# Interface mutations in a minibinder against a Marinobacter DUF3558 protein

The target is a DUF3558 domain-containing protein from Marinobacter.

Target sequence: MTQRMPLIVSTLAGLILSGCAGQQTVSHGTDDPCQTLQAVIDDYPNGFAAFRGKARNTNLLTVYQAKEQLIEGQCEIWAWNQQDTAYACTVAAPDQEVAEQRHERTRELLQSCLGSSWESSEVERIRDAVPAGIVTRFTNPNSPAVVSIHSIIRATGARQQRSTALYIGSPARVNTLTE

Starting binder sequence: DILKEFKKLSFEKKELFIQLVQDLKGLADPHIQQMFIQFGDVSELDFARLKEELGKEIKKENGEVDKEAVKKFAKELFDDADEVIKQVDHIFEQ

Predicted complex (target, then binder):
């Protein structure tokens, strides 16, 4: 009689594993980034309105903090008008090894989340005849958005600065295919 | 000259122009500049060259940016400069 109640309540297996164990972390961490990415992409025709946080105006552009971070760093929504917006993230890297790891991790995330309906292309960035990083672009004929990840090397002064940038928005504003 | 340099760009030229004017006044917005350099077709050298060339056209003899020269150049550069001129007025009120 006492054994039946514990066995029936064994449907609470999620209690033991979900609340205190690493099971919850693994299960939700993998799926949540893809669902967030798709939700952000799907909201592009709406100017990312569901993801707009605190606003700051500039001369021709409103900048919103983004409510969701797809990568480390600063994610923002840039709005030139209701129909011309972008979701953009940037994170600086202290060296080339970190920059390469961040680019590869983000590219793999994008490829995994977007799936085979999105075509990818990758080109080297060339600026002033010098290698300046890599761009990976994802396109889908059924989506008005491009998704691109940029590994950027900026040689300003004596130092090279490295960053990773994620862009979701109009193809027209992302013209940095290596030409 | 600078008109030829602007015509080569496929990027939004009004935003670039305003950013260059702000930078020459020491009021640059790093987020907009970041977009031109990171995502657009403007290299850091192109940005620096455009800034230097624009400065030659719009600076007074004392080195200060001349509001009326900026407006005149905007009218030569853009078919519809009304919004750019409004933004220039705003920049100089700060």
């Amino acid at each position: 009689m006492t054994q039946r109640m514990p066995l029936i309540v064994s449907t609470l297996a999620g209690l033991i594993l979900s609340g205190c164990a690493g099971q919850q972390t693994v299960s939700h961490g993998t799926d949540d980034p893809c669902q967030t990415l798709q939700a952000v992409i799907d909201d592009y025709p709406n100017g990312f309105a569901a993801f707009r946080g605190k606003a700051r105006n500039t001369n021709l552009l409103t900048v919103y903090q983004a409510k969701e971070q797809l990568i480390e760093g600063q994610c923002e929504i840039w709005a030139w008008n209701q129909q011309d917006t972008a979701y953009a993230c940037t994170v600086a890297a202290p060296d080339q090894e970190v920059a390469e790891q961040r680019h590869e991790r983000t590219r793999e995330l994008l490829q995994s989340c977007l799936g085979s309906s999105w075509e990818s292309s990758e080109v080297e960035r060339i600026r002033d005849a010098v290698p300046a990083g890599i761009v990976t672009r994802f396109t889908n004929p059924n989506s008005p958005a491009v998704v691109s990840i940029h590994s950027i090397i900026r040689a300003t002064g004596a130092r090279q600065q490295r960053s990773t940038a994620l862009y979701i928005g109009s193809p027209a504003r992302v013209n940095t295919l290596t030409e | 000259d600078i008109l030829k340099e602007f015509k080569k760009l496929s990027f939004e030229k009004k935003e670039l122009f305003i950013q260059l004017v702000q930078d020459l006044k020491g009021l640059a917005d790093p987020h907009i500049q970041q977009m031109f350099i990171q995502f657009g077709d403007v290299s850091e050298l192109d940005f620096a060259r455009l800034k230097e060339e624009l400065g030659k056209e719009i600076k007074k003899e004392n080195g200060e940016v001349d509001k009326e020269a900026v407006k005149k150049f905007a009218k030569e550069l853009f078919d519809d400069a009304d919004e750019v001129i409004k933004q220039v007025d705003h920049i100089f009120e700060q």

Every structure and binding outcome described here is a computational prediction, not a measurement.

## Binder helix 3 and its neighbours

Step 1 introduces Glu15→Leu and Gly40→Tyr into the binder; relative to the baseline, initially the starting design, predicted binding deteriorates. Glu15, in helix 2, forms a salt bridge with target Arg173 and a hydrogen bond with target Trp80. Leucine can make neither, and tyrosine adds bulk to helix 3. Either may contribute, but the variant cannot be placed reliably.

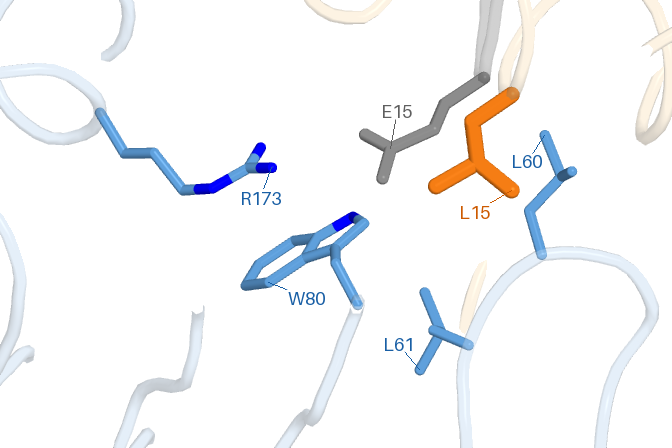
Glu15→Leu near target Leu60, Trp80 and Arg173, with the old side chain gray, the new one orange and target residues blue. Dashes in these pictures mark polar contacts in a single prediction; only those that persist from model to model count as bonds in the text.

Step 2 pairs Gln38→Lys with Glu83→Asp, and the prediction is, in a word, worse. Gln38, in helix 3, rests against target Ile152, and Glu83, in helix 6, against target Leu60. No dependable pose emerges, though a charge beside isoleucine or a shorter reach toward leucine could be unfavorable.

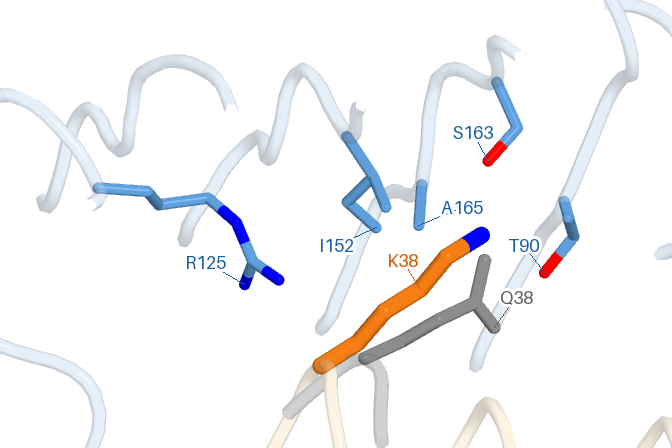
Gln38→Lys, overlaid on the earlier pose, near target Thr90, Arg125 and Ile152.

In step 3, the Phe39→Gln and Ile91→His variant ranks below the baseline for predicted binding. Phe39 nestles among target Ala88, His150, Ala165 and Tyr167, whereas Ile91 only grazes target Asn59. The new arrangement is uncertain, but lost aromatic packing is a plausible cause.

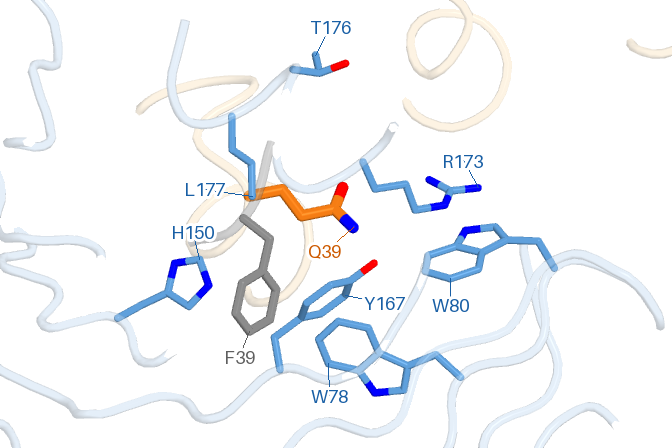
Phe39→Gln near target Trp78, His150 and Tyr167.

Step 4 introduces Phe39→Tyr and Glu44→Lys; predicted binding deteriorates, with no reliable placement. Tyrosine adds a hydroxyl that the largely nonpolar pocket may not accommodate. In helix 4, lysine reverses the charge that pairs Glu44 with target Arg154.

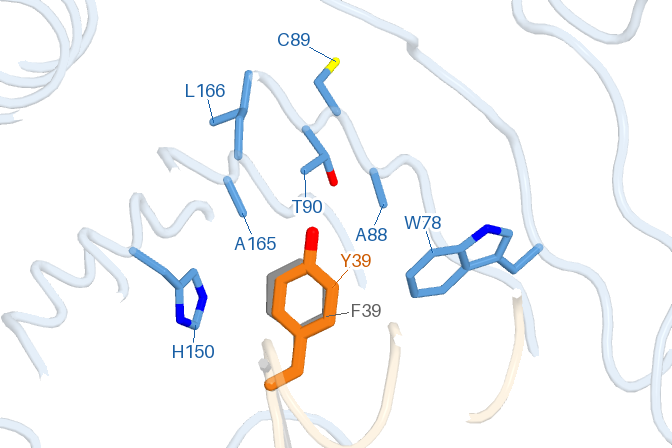
Phe39→Tyr near target Ala88, His150 and Ala165.

For step 5, Ile32→Leu with Glu44→Pro, the computed verdict is worse. Leucine could alter the fit of helix 3 against target Thr58 and Leu61, while proline removes the acid facing target Arg154 and may distort helix 4. The model is too uncertain to distinguish these effects.

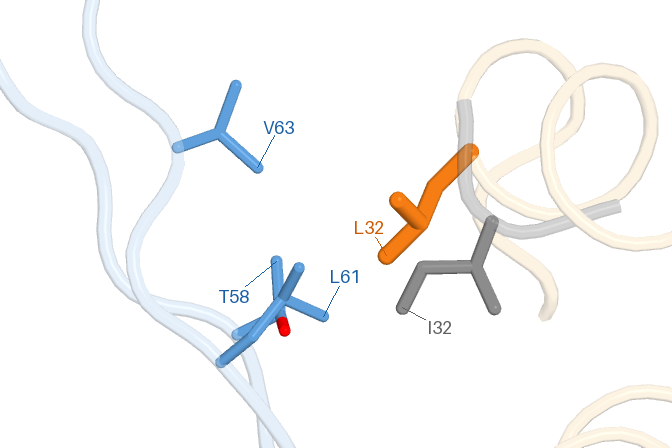
Ile32→Leu near target Thr58, Leu61 and Val63.

In step 6, Gln34→Arg with Ile91→Gln ranks lower for predicted binding. The original residues merely brush target Thr90 and Asn59, respectively, and the variant has no trustworthy pose, so the contacts leave this result unexplained.

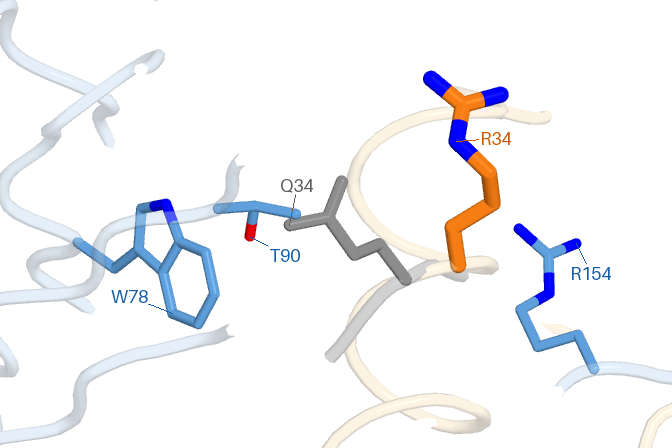
Gln34→Arg near target Trp78, Thr90 and Arg154.

Step 7 introduces Glu12→Asn and Ile37→Phe; predicted binding improves, and both enter the baseline. Asn12, in a loop, lightly touches target Ala172 and Arg173, while Phe37, in helix 3, skims target Arg125 and Arg127. Their predecessors are equally peripheral. Binder Phe39 gains packing against target Leu166, suggesting an indirect benefit.

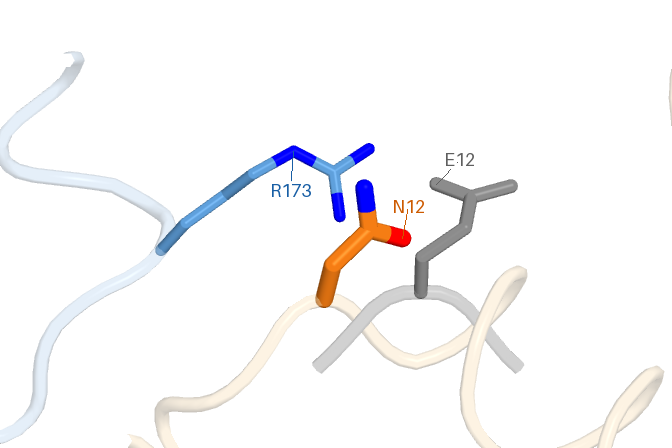
Glu12→Asn near target Arg173.

## Charged patches and adjoining loops

Step 8 combines His31→Lys and Gly40→Ser, and the prediction is essentially neutral, so neither is kept. His31, in helix 3, packs against and hydrogen-bonds to target Glu76. Lysine forms a salt bridge there but approaches target Arg56, so attraction and repulsion may cancel. Ser40 preserves glycine's backbone hydrogen bond to target Arg127.

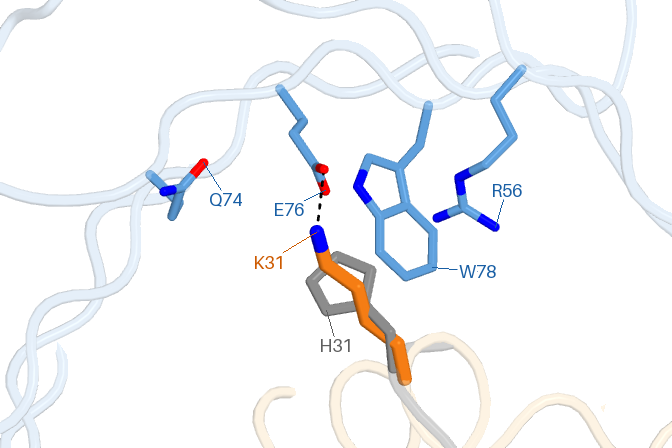
His31→Lys near target Arg56 and Glu76.

In step 9, Phe11→Glu with Glu44→Ile ranks below the baseline for predicted binding. Binder loop residue 11 shifts its packing from target Arg173 to Asn175, and Ile44 forfeits the salt bridge to target Arg154. A new hydrogen bond from binder Asp41 to target Asn175 apparently fails to compensate.

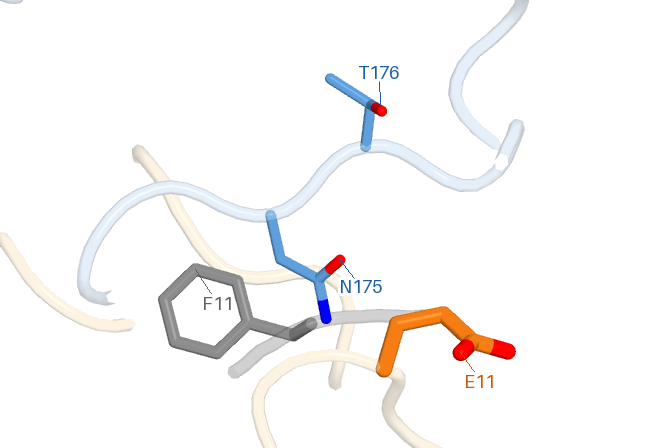
Phe11→Glu near target Asn175 and Thr176, with the old binder overlaid on the new pose.

Step 10 introduces Gln22→Phe and His31→Glu; predicted binding persists about unchanged, and the baseline stands. Glu31 mirrors lysine, pairing with target Arg56 while lying near the like-charged target Glu76. In helix 2, Phe22 keeps contact with target Leu60 and adds Asn59, but binder Ile18 loses its packing on that leucine. These exchanges may balance.

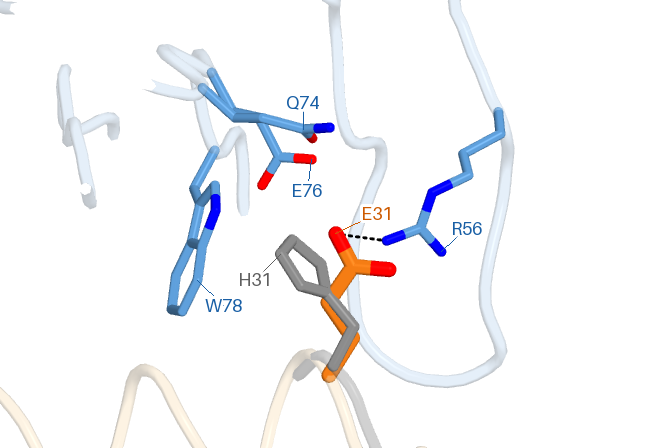
His31→Glu near target Arg56 and Glu76.

For step 11, His31→Asp with His90→Glu, the prediction is, in a word, worse. Asp31 trades histidine's contacts with target Glu76 for a salt bridge to target Arg56. In helix 6, Glu90 largely gives up histidine's packing against target Asn59. Either loss could matter.

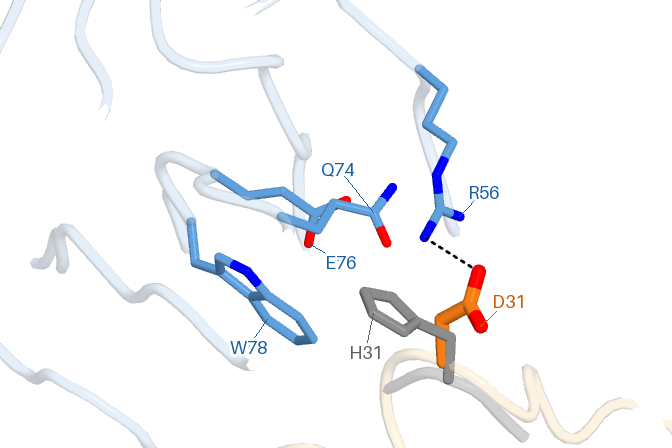
His31→Asp near target Arg56 and Glu76.

## From binder helix 3 into helix 4

In step 12, Met35→Val with Leu45→Ile ranks lower for predicted binding. Val35 still meets target Trp78, but residue 45 loses steady contact with target Asp128, and binder Phe39 with target Leu166. Both new side chains are β-branched, which may suit these helices poorly.

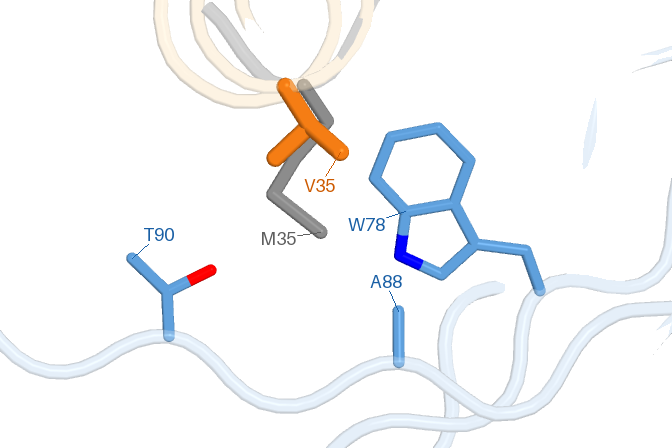
Met35→Val near target Trp78, Ala88 and Thr90.

Step 13 introduces Gly40→Ser and Asp41→Gly; predicted binding improves, and both are carried forward. Ser40 retains the backbone hydrogen bond to target Arg127. Asp41 lies against target Asn175, whereas Gly41 only grazes it and target Arg127 and Leu177. Glycine may relax the loop after helix 3, but neither mutation is tested alone.

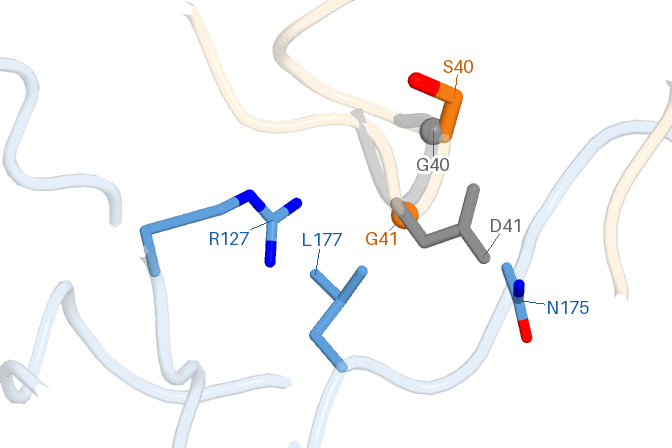
Asp41→Gly and Gly40→Ser near target Arg127, Asn175 and Leu177.

## Binder helices 2, 3 and 6

Step 14 pairs Glu15→Phe with Glu44→Asn, and the computed verdict is far worse. The glutamates form salt bridges with target Arg173 and Arg154, respectively, which neutral replacements cannot reproduce. The variant lacks a credible pose, consistent with lost charge complementarity.

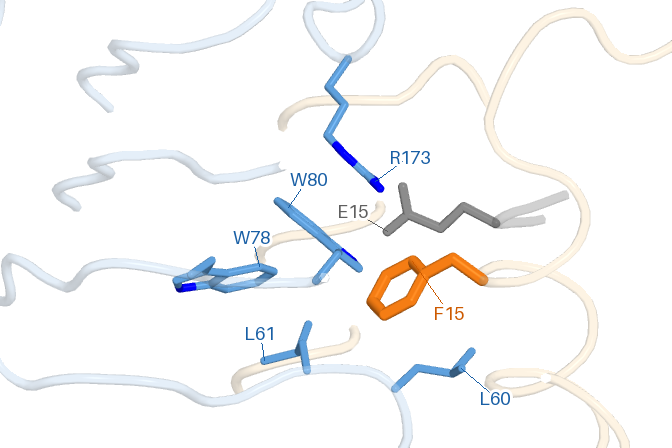
Glu15→Phe near target Leu60, Trp80 and Arg173.

In step 15, Gln22→Phe with Phe37→Lys ranks far below the baseline for predicted binding. Phe22 replaces a hydrogen bond to target Asn59 with packing, Lys37 holds no steady contact, and binder Phe39 loses its backbone hydrogen bond with target Asn175. Because Phe22 is tolerated in step 10, repulsion of Lys37 by target Arg125 and Arg127 is a reasonable, unproven explanation.

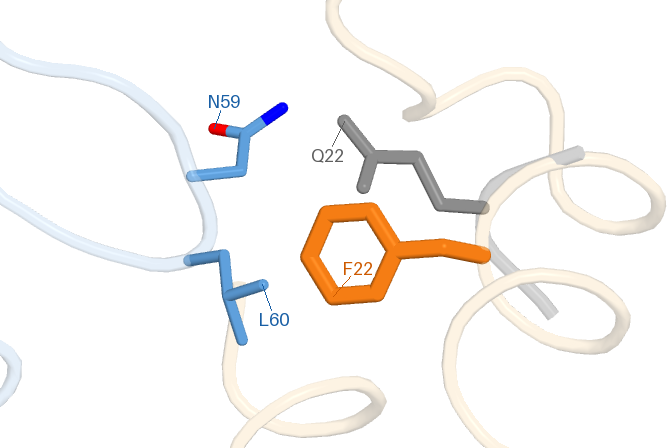
Gln22→Phe near target Asn59 and Leu60.

Step 16 introduces His31→Tyr and Gln38→Arg; predicted binding deteriorates sharply, leaving the pose unresolved. Tyrosine may disrupt the hydrogen bond to target Glu76. Gln38 hydrogen-bonds to target Thr90 and has a backbone hydrogen bond with target Arg125, a setting where arginine could bring crowding and repulsion.

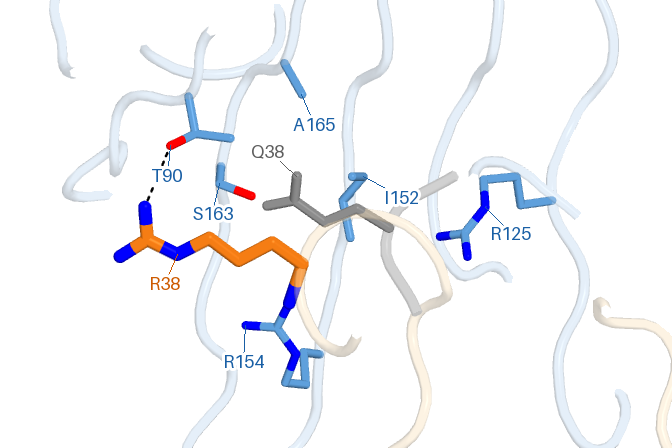
Gln38→Arg near target Thr90, Arg125, Ile152 and Arg154.

For step 17, Ile18→Leu with Gln87→Ile, the prediction is, in a word, better, and both join the baseline. Leu18 touches target Leu60 more lightly than isoleucine does, while Ile87 brushes target Asn59 and Leu60, where Gln87 by now has no stable contact. The benefit may be indirect: binder Gln19 gains packing on target Leu60, and binder Phe39 on target Val174.

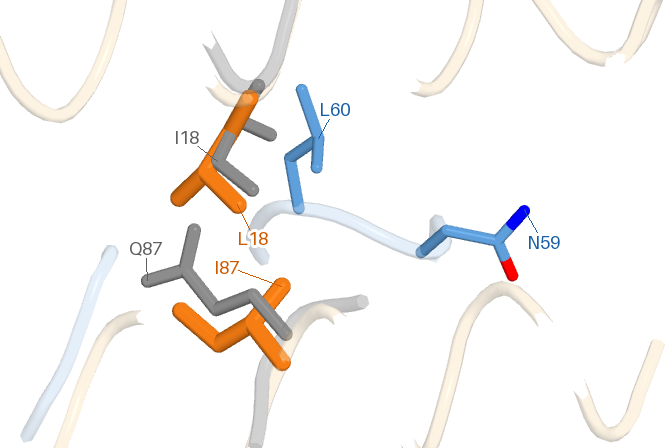
Ile18→Leu and Gln87→Ile near target Asn59 and Leu60.

In step 18, Phe36→Trp with Gln94→Pro ranks far lower for predicted binding. Either ring at residue 36 only skims target Trp78, and the terminal proline loses glutamine's packing against target Asn59. Binder Gln38, Phe39 and Ser43 lose interactions with target Thr90, Val174 and Arg127, respectively, perhaps because the larger ring shifts helix 3.

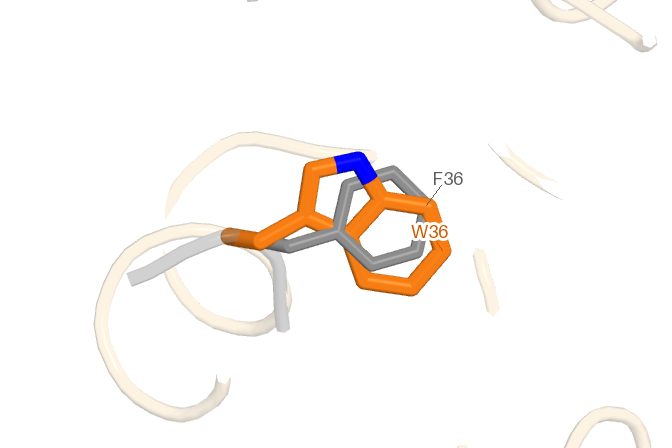
Phe36→Trp, with no target residue close enough to be drawn.

## The whole interface

The best design is the step 17 variant, which ranks far above the start for predicted binding. It carries Glu12→Asn, Ile18→Leu, Ile37→Phe, Gly40→Ser, Asp41→Gly and Gln87→Ile.

Final binder sequence: DILKEFKKLSFNKKELFLQLVQDLKGLADPHIQQMFFQFSGVSELDFARLKEELGKEIKKENGEVDKEAVKKFAKELFDDADEVIKIVDHIFEQ

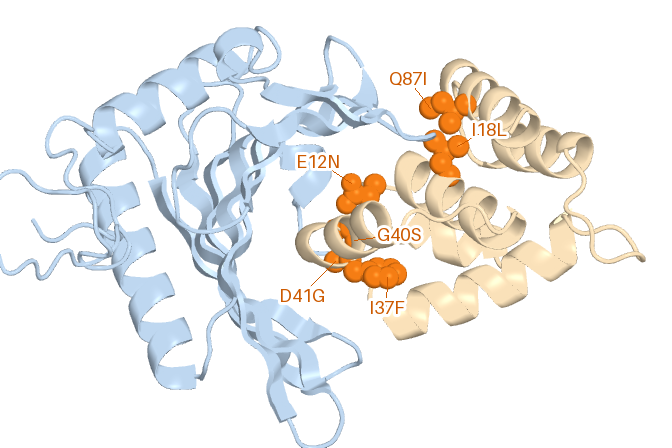
The final complex, with the target pale blue, the binder pale orange and side chains that differ from the start as orange spheres.

The predictions favor a nonpolar face on binder helix 3: phenylalanine at 39 among target Ala88, His150, Ala165, Tyr167 and Val174, methionine at 35 on target Trp78, and isoleucine at 32 against target Thr58 and Leu61. Around it, they favor hydrogen-bonding side chains, with binder His31 facing target Glu76, Gln38 facing target Thr90 and His90 facing target Asn59. Acids at binder positions 15 and 29 complement target Arg173 and Arg56. Every variant replacing binder Glu44 ranks lower, although its salt bridge is not among the final design's main contacts.

The predicted gains accompany mutations at the margins, including nonpolar residues at binder positions 37 and 87 and a Ser40–Gly41 pair. Since all mutations come in pairs, individual preferences remain inferences. With that caveat, the predictions disfavor removing the acids at 15 and 44, placing positive charge at 37 or 38, replacing Phe39, enlarging Phe36, or introducing proline at 44 or 94.